Q: The target is a bacterial phage tail assembly protein, and the binder is a nanobody. Both are numbered sequentially along the chains shown.
Target sequence: MASKPRPTETIDLAYEVEIDGVSVDSLTMRRPTVRDQMIVDKMKGTDTEKAVKFFANLCEVSPSTIEALDTVDFTRLSEVLQDFQSPPSTT
Starting nanobody: QVQLQESGGGLVQAGGSLRLSCAASGRRSFSFGMGWFRQAPGKEREFVAAVNFVLRKTYNADSVKGRFTISRDNAKNTVSLQMNSLKPEDTAVYYCAAVSNVDIEERDFVYWGQGTQVTVSS

Computed backbone of the complex, before any changes:
């Protein structure tokens, strides 16, 4: 396959977290697809619960990992997501 | 913090349309959602519409459902409210607001614009 890989973004956490004895100091978010959006649209729960699961899926970590983040790091995830959803620059 | 500036208000005949816009700027652009509220003279401020940026979900008050459409322009970091089939009862000051949390609840809107007047004449 000759196409470029889809870019990801690594977020260095301002405040690392420990999950099951393992320290996590960064997360890597993949670009969302239409399927990712369809999955989150069908979830039950509050909007916060859905957002946690959405980020967990995109970062390929447990929801508990996202739940443990400092709010400044949770905000950073939202900023990265929005950057992915911006149209590509034109030349 | 976040600064919000509304535009697009004015005077319009009943049955007409207006498009409001809200630009967000300042330190650390707002990341979770934005919405519109309105306040008519002598009445309490009421929710109109909101968009959740993370979930890409929109919310509308029953009183405007089917007539108002909220949308976001990621490239311009703006949120717009398309108001169609306007009625005199829609006359109010319209405020753009932003949340500090991913839940879109009225109490979670903590950043507010100065407001823009919309007047719908008979």
């Amino acid at each position: 396959m000759a196409s470029k890989p889809r870019p990801t973004e690594t977020i260095d956490l301002a405040y690392e977290v420990e999950i099951d004895g393992v320290s996590v100091d960064s997360l890597t978010m993949r670009r969302p697809t239409v399927r990712d959006q369809m999955i989150v649209d069908k979830m039950k729960g509050t909007d916060t619960e859905k957002a946690v699961k959405f980020f967990a899926n995109l970062c390929e970590v447990s929801p508990s990992t996202i739940e443990a983040l400092d709010t400044v790091d949770f905000t950073r995830l939202s900023e990265v997501l929005q950057d992915f959803q911006s149209p590509p620059s034109t030349t | 913090q976040v600064q919000l500036q509304e535009s697009g208000g004015g005077l319009v005949q009943a049955g007409g349309s207006l498009r409001l816009s809200c630009a967000a700027s300042g330190r650390r652009s707002f990341s979770f959602g934005m919405g519109w509220f309105r306040q008519a003279p002598g009445k309490e401020r009421e929710f109109v519409a909101a968009v959740n940026f993370v979930l890409r979900k929109t919310y509308n008050a029953d009183s405007v459902k089917g007539r108002f459409t909220i949308s976001r322009d990621n490239a311009k970091n703006t949120v717009s409210l398309q108001m169609n089939s306007l009625k005199p009862e829609d006359t109010a000051v319209y405020y753009c607001a932003a949340v500090s949390n991913v839940d879109i609840e009225e109490r979670d809107f903590v950043y507010w614009g100065q407001g823009t007047q919309v007047t719908v004449s008979s």
No one has made or tested any binder discussed here; the structures and the effects on binding are all computed. Taking the starting nanobody as the baseline, is Phe30→Gly, Ser31→Ile, Val54→Ile a gain-of-affinity design?

A: Yes, affinity is predicted to improve, so all three substitutions carry forward. In CDR2, Val54 already lies against the target's Ala51, Phe55 and Leu81; Ile54 keeps these and adds Phe74 and Ser78. The extra bulk probably suits this nonpolar patch. In CDR1, Phe30 made only slight contact, as does Gly30, while Ile31 gives up Ser31's backbone hydrogen bonds to Ser78 and Gln82. The three arrive together, so none can claim the gain alone.

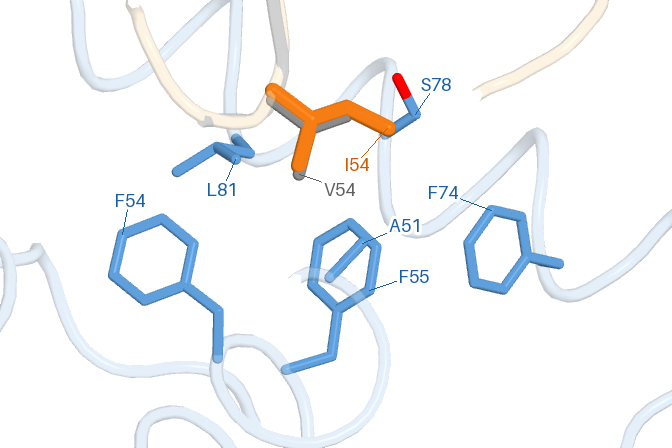
Val54→Ile beside target residues Ala51, Phe54, Phe55, Phe74, Ser78 and Leu81, with the old side chain gray, the new one orange and the target blue. Only one of the repeated predictions is pictured each time, with dashes for its possible hydrogen bonds; a bond that most other predictions lack is treated as absent in the text.

Q: Next come Gly30→Phe in CDR1 and Leu55→Phe and Arg56→Gly in CDR2. Does this design damage binding?

A: It does; binding is predicted to suffer badly, and the baseline stands. Leu55 packs on the target's Asp47, Lys50 and Ala51, and its backbone hydrogen-bonds to Gln37. Arg56 lies along Gln85. The prediction settles on no reliable placement for the new design, so its contacts can't be read. A bulkier aromatic at 55 may fit poorly, but the other two substitutions could matter as much.

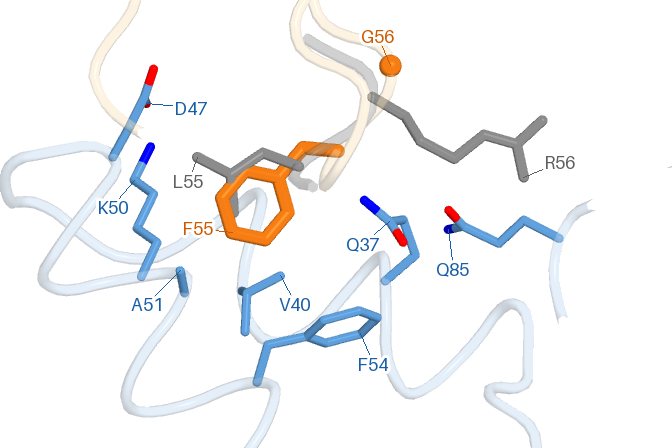
Leu55→Phe and Arg56→Gly near target residues Gln37, Val40, Asp47, Lys50, Ala51, Phe54 and Gln85.

Q: In which direction does Gly30→Asp, Ile54→Val, Arg56→Tyr shift affinity?

A: Downward; affinity is predicted to drop sharply, and the baseline is kept. Val54 loses Ile54's contacts with Phe74 and Ser78. Tyr56 moves from the target's Gln85 to Gln37, while the neighboring Leu55 loses its backbone hydrogen bond to Gln37. Asp30 touches Thr75 only lightly, and Ser29 loses its hydrogen bond to Glu79. A negative charge at 30, close to that glutamate, is one plausible problem, though the design doesn't isolate it.

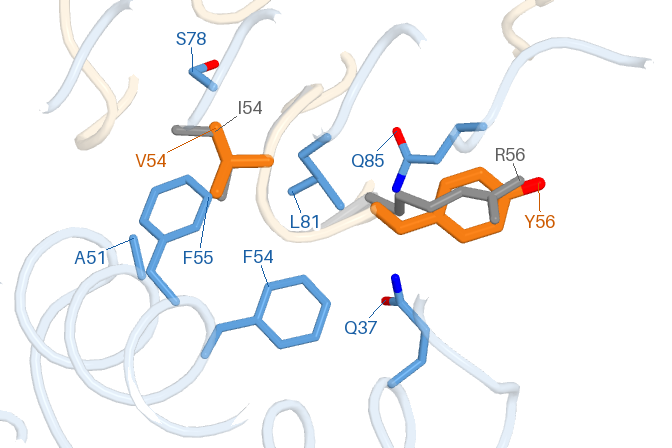
Ile54→Val and Arg56→Tyr near target residues Gln37, Ala51, Phe54, Phe55, Ser78, Leu81 and Gln85.

Q: Does Phe53→Leu in CDR2, together with Val99→Ala and Asp108→Ala in CDR3, improve binding to the target?

A: Yes, by prediction, and all three join the baseline. Leu53 still packs on the target's Gln82, as Phe53 did, so an aromatic ring seems unnecessary there. Positions 99 and 108 have no steady target contact before or after. Elsewhere, the backbone of Ile31 gains a hydrogen bond to Gln82. The contacts don't show which substitution is responsible.

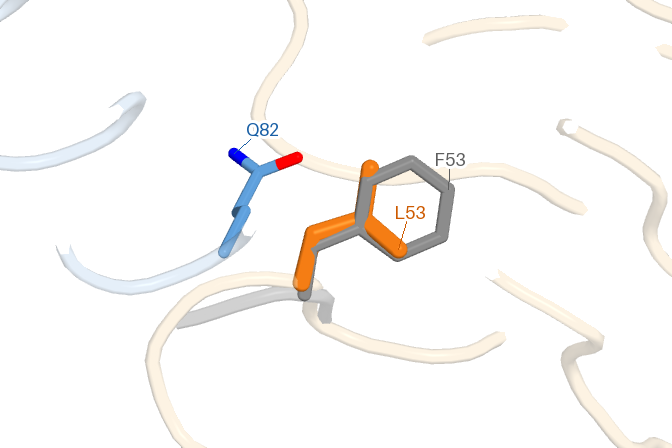
Phe53→Leu beside the target's Gln82.

Q: Would Ser29→Gly in CDR1, with Ser100→Thr and Ile104→Leu in CDR3, make the binder better?

A: Probably, yes; the design is predicted to bind better, and its three substitutions are carried forward. That is surprising from the contacts alone. Ser29 hydrogen-bonds to the target's Glu79, whereas Gly29 only brushes Thr75 and Glu79. Position 100 has no steady contact either way, and Leu104 loses Ile104's slight touch on Asp47. Nothing in the interface explains the gain.

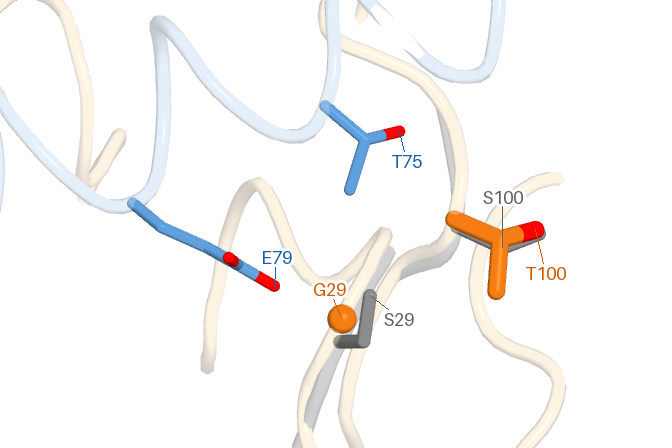
Ser29→Gly and Ser100→Thr, with target residues Thr75 and Glu79.

Q: Is the Gly29→Ser, Leu53→Phe, Ile54→Val design a stronger binder than the baseline?

A: No, it is predicted to be about equivalent, so the baseline stays. Ser29 recovers the hydrogen bond to the target's Glu79, and Phe53 still packs on Gln82. Val54 keeps Ala51, Phe55 and Leu81 but loses Phe74 and Ser78. Gains and losses may roughly cancel. Valine at 54 therefore looks tolerable, at least in this company.

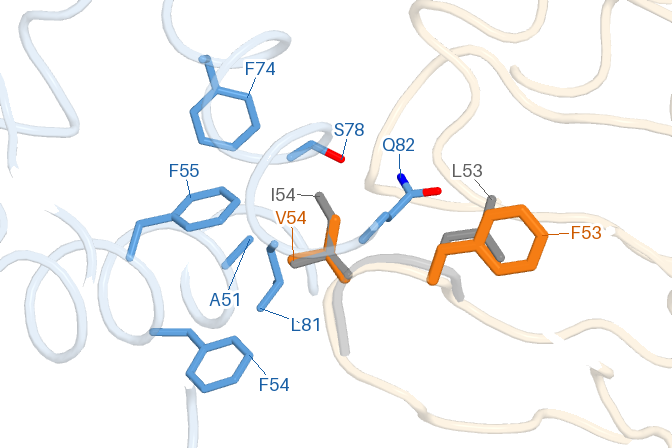
Ile54→Val and Leu53→Phe near target residues Ala51, Phe54, Phe55, Phe74, Ser78, Leu81 and Gln82.

Q: Is Gly29→Thr, Leu53→Thr, Leu55→Lys a gain-of-affinity design?

A: No, it is predicted to reduce affinity greatly, and the baseline holds. Leu53 packs on the target's Gln82, and Leu55 on Asp47, Lys50 and Ala51. No dependable pose emerges for the replacements. Lys55 would bring positive charge toward Lys50, a likely liability, but its share of the loss can't be separated from that of the two threonines.

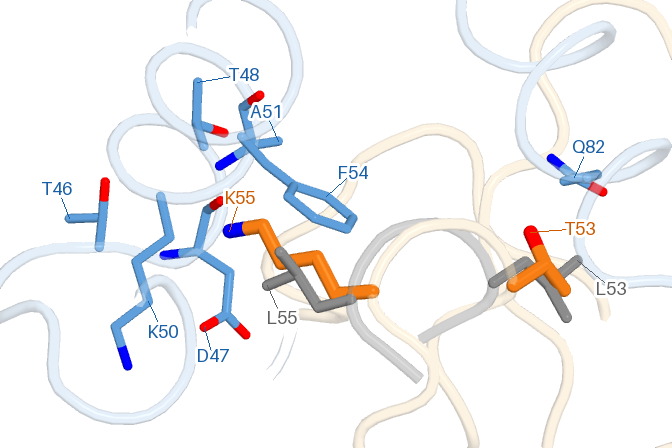
Leu55→Lys and Leu53→Thr laid onto the earlier design's pose, near target residues Thr46, Asp47, Thr48, Lys50, Ala51, Phe54 and Gln82.

Q: Does Phe32→Ala in CDR1, with Ile54→Pro and Arg56→Lys in CDR2, damage binding to the target?

A: It does; predicted binding falls steeply, and the baseline is unchanged. Phe32 packs on the target's Phe74 and Ser78, and Ile54 covers Ala51, Phe55, Phe74, Ser78 and Leu81. Both alanine and proline offer less nonpolar surface, which probably hurts. Lys56 keeps Arg56's positive charge. With the binder's placement uncertain, the three effects can't be told apart.

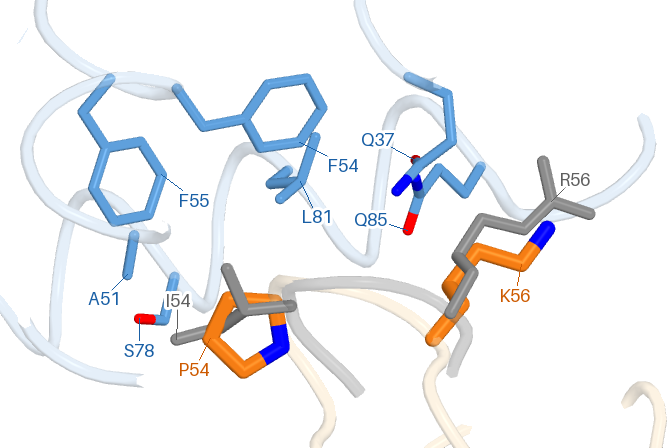
Ile54→Pro and Arg56→Lys near target residues Gln37, Ala51, Phe54, Phe55, Ser78, Leu81 and Gln85.

Q: Which way does Gly30→Ala, Asn101→Leu, Val102→Pro shift affinity?

A: Downward; affinity is predicted to drop. In CDR3, Pro102 keeps Val102's contacts with the target's Thr48 and Phe74 but loses Asp47, and Leu101 loses Asn101's light touch on Thr48. Ala30 packs on Thr75, a small addition. Meanwhile Ile54 loses Ala51 and Phe74, and Leu55 loses Ala51. That thinner nonpolar packing may account for the decline. The baseline stays.

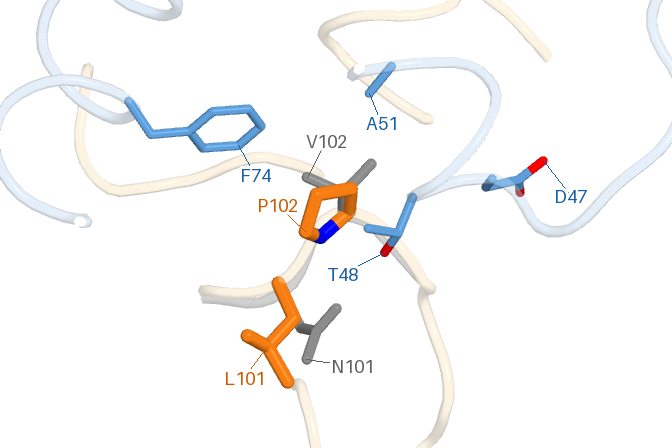
Val102→Pro and Asn101→Leu near target residues Asp47, Thr48, Ala51 and Phe74.

Q: Does Gly30→Pro, Ile31→Arg, Arg56→Tyr improve binding?

A: No, it is predicted to make binding worse, so the baseline remains. Yet the contacts look healthy. Arg31 keeps the backbone hydrogen bond to the target's Gln82, Tyr56 still packs on Gln85, and Pro30 touches Thr75 as lightly as Gly30 did. Arg28 even gains a salt bridge with Glu79. The listed contacts don't explain the loss.

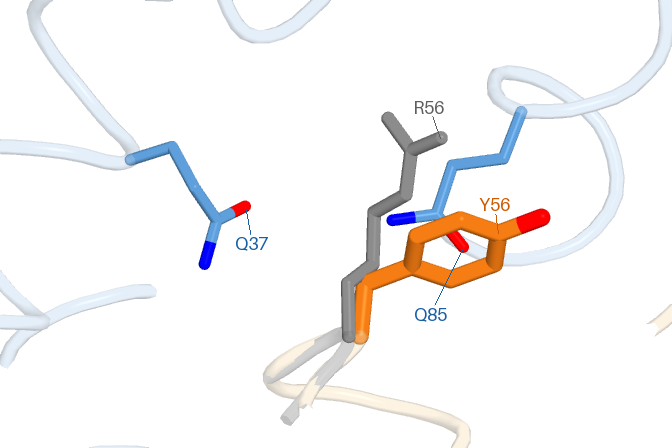
Arg56→Tyr near target residues Gln37 and Gln85.

Q: Would Gly29→Ser, Leu53→Phe, Leu55→Gln make the binder better?

A: Probably not; it looks much worse by prediction, and the baseline is kept. Ser29 and Phe53 preserve the earlier contacts there, and both appeared in the design predicted to be neutral. Suspicion therefore falls on Leu55→Gln. Gln55 gains a side-chain hydrogen bond to the backbone of the target's Asp47 but loses Leu55's packing and its backbone hydrogen bond to Gln37. A polar side chain probably suits this spot poorly. Lys57 also loses its salt bridge with Asp47.

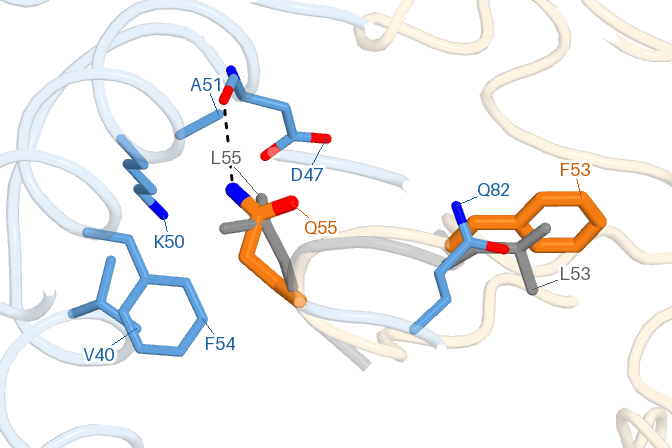
Leu55→Gln and Leu53→Phe near target residues Val40, Asp47, Lys50, Ala51, Phe54 and Gln82.

Q: Is the Phe32→His, Ile54→Phe, Arg56→Lys design a stronger binder than the baseline?

A: No, it is predicted to be far weaker, and the baseline stands. Phe32 and Ile54 together cover much of the target's nonpolar patch, including Phe74. His32 is more polar than phenylalanine, and Phe54 is bulkier than isoleucine; either could upset the fit. The binder's position can't be predicted with confidence, so this remains a guess.

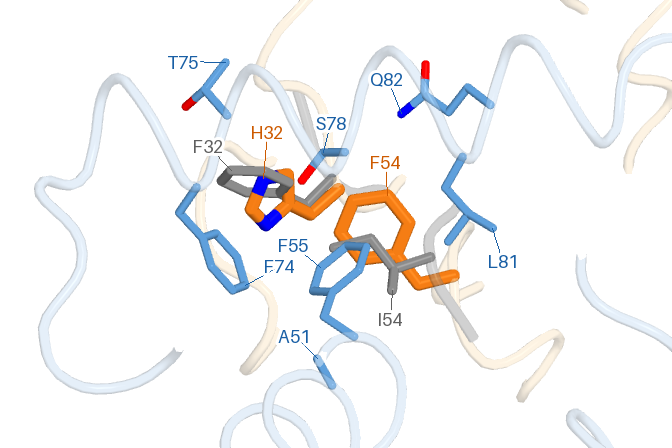
Ile54→Phe and Phe32→His near target residues Ala51, Phe55, Phe74, Thr75, Ser78, Leu81 and Gln82.

Q: Is Phe32→Leu, Ile54→Val, Lys57→Gly a gain-of-affinity design?

A: No, affinity is predicted to fall heavily, so the baseline is retained. Leu32 only grazes the target's Ser78 and Gln82, losing Phe32's packing on Phe74. Gly57 has no charge with which to replace Lys57's salt bridge to Asp47. Val54 was tolerated in the neutral design, so the other two substitutions are likelier culprits, but they aren't separated here.

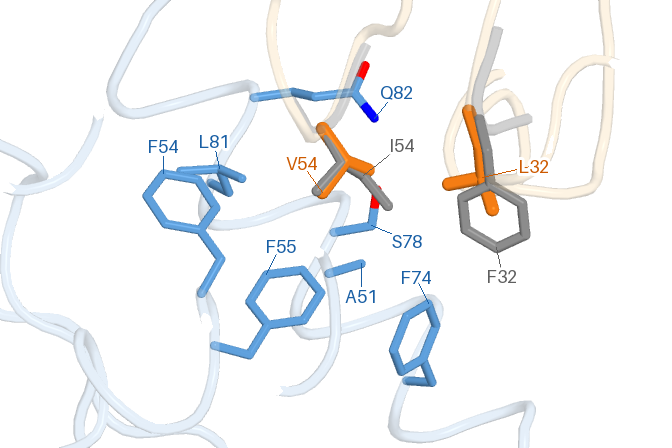
Ile54→Val and Phe32→Leu near target residues Ala51, Phe54, Phe55, Phe74, Ser78, Leu81 and Gln82.

Q: Does Ile54→Arg, Leu55→Phe, Asp103→Glu damage binding?

A: It does; binding is predicted to suffer severely, and the baseline stays. Ile54 sits among the target's nonpolar side chains, where Arg54's charge is probably unwelcome. Asp103, in CDR3, hydrogen-bonds to Thr48 and to the backbone of Asp47 and Thr48; Glu103 keeps the charge but is longer. The new arrangement can't be modelled reliably, so blame can't be divided.

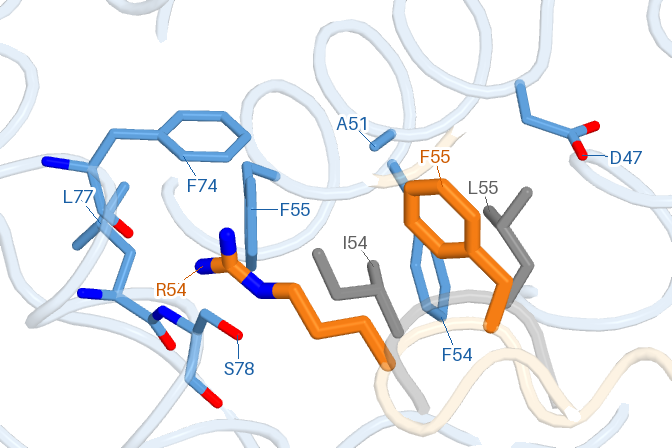
Ile54→Arg and Leu55→Phe laid onto the earlier design's pose, near target residues Asp47, Ala51, Phe54, Phe55, Phe74, Leu77 and Ser78.

Q: In which direction does Leu55→Thr, Tyr59→Lys, Asn101→Val shift affinity?

A: Downward; a large drop is predicted, and the baseline holds. Thr55 keeps the backbone hydrogen bond to the target's Gln37 but loses the packing on Asp47, Lys50 and Ala51. That backbone bond alone seems insufficient. Lys59 loses Tyr59's hydrogen bond to Asp47, and Lys57 loses its salt bridge to the same residue. Asn52 gains a hydrogen bond there, evidently too little to compensate.

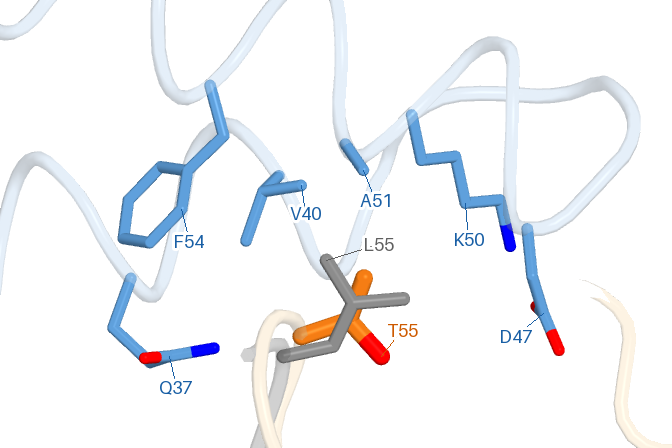
Leu55→Thr near target residues Gln37, Val40, Asp47, Lys50, Ala51 and Phe54.

Q: Does Gly30→Lys, Phe32→Ile, Lys57→Arg improve binding?

A: No, it is predicted to make binding much worse, and the baseline is unchanged. Arg57 keeps the salt bridge with the target's Asp47, and Lys30 packs on Thr75. Ile32, however, loses Phe32's contact with Phe74 and only skims Ser78 and Gln82. Losing the aromatic ring is a plausible cause, though not an isolated one.

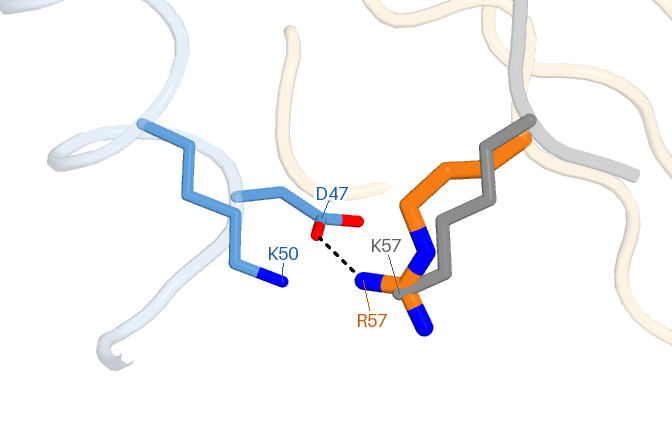
Lys57→Arg near target residues Asp47 and Lys50.

Q: Would Ile54→Val, Leu55→Trp, Arg56→Gly make the binder better?

A: Probably not; it looks worse by prediction, so the baseline stays. Trp55 reaches more of the target, packing on Val40, Asp41, Asp47, Lys50 and Ala51 and hydrogen-bonding to Asp41. But Val54 now packs only on the target's Phe54, Gly56 loses Gln85, and Leu55's backbone bond to Gln37 disappears. The large tryptophan may gain its contacts at its neighbors' expense.

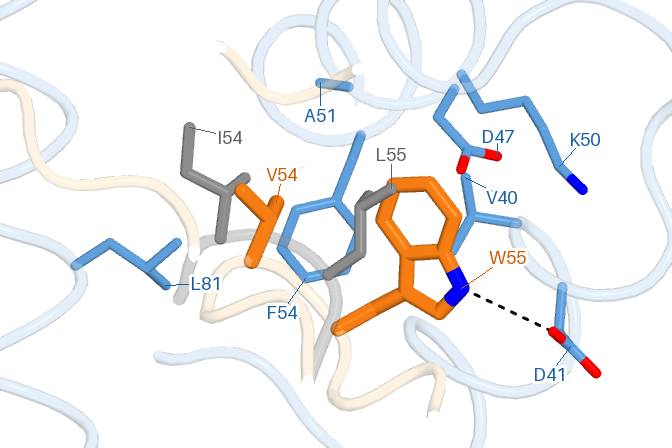
Leu55→Trp and Ile54→Val near target residues Val40, Asp41, Asp47, Lys50, Ala51, Phe54 and Leu81.

Q: Which design is best overall, and what does this target want from a binder?

A: The best is the baseline reached with Ser29→Gly, Ser100→Thr and Ile104→Leu. It carries nine substitutions and is predicted to bind far better than the starting nanobody.
Final nanobody: QVQLQESGGGLVQAGGSLRLSCAASGRRGGIFGMGWFRQAPGKEREFVAAVNLILRKTYNADSVKGRFTISRDNAKNTVSLQMNSLKPEDTAVYYCAAATNVDLEERAFVYWGQGTQVTVSS

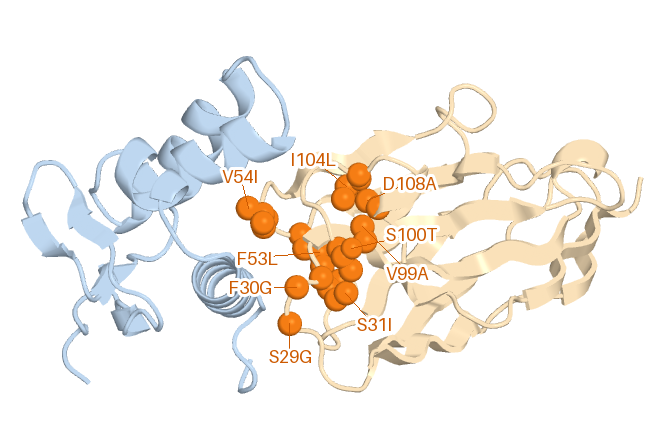
The whole final complex, with the target pale blue, the binder pale orange and the side chains that differ from the start shown as orange spheres.

The predictions favor a nonpolar core from CDR1 and CDR2. Position 32 favors phenylalanine against the target's Phe74 and Ser78; alanine, histidine, leucine and isoleucine all appear in much weaker designs, though never alone. Position 54 favors isoleucine, with valine tolerated once; proline, phenylalanine and arginine fare badly in combination. Position 55 favors leucine: phenylalanine, lysine, glutamine, threonine and tryptophan all come with losses, and glutamine has the clearest case against it. Position 53 accepts leucine or phenylalanine against Gln82.

Around that core, polar partners matter. Lys57 pairs with the target's Asp47, Tyr59 hydrogen-bonds to it, and Asp103 serves Thr48. Val102 adds packing in CDR3. Arg56 rests on Gln85, but its importance is unresolved, as is the value of glycine at 30. What to avoid, on these predictions, is polar or charged side chains at 54 and 55, loss of the ring at 32, and loss of the positive charge at 57. Most of these lessons come from combined substitutions, so they are leanings rather than rules.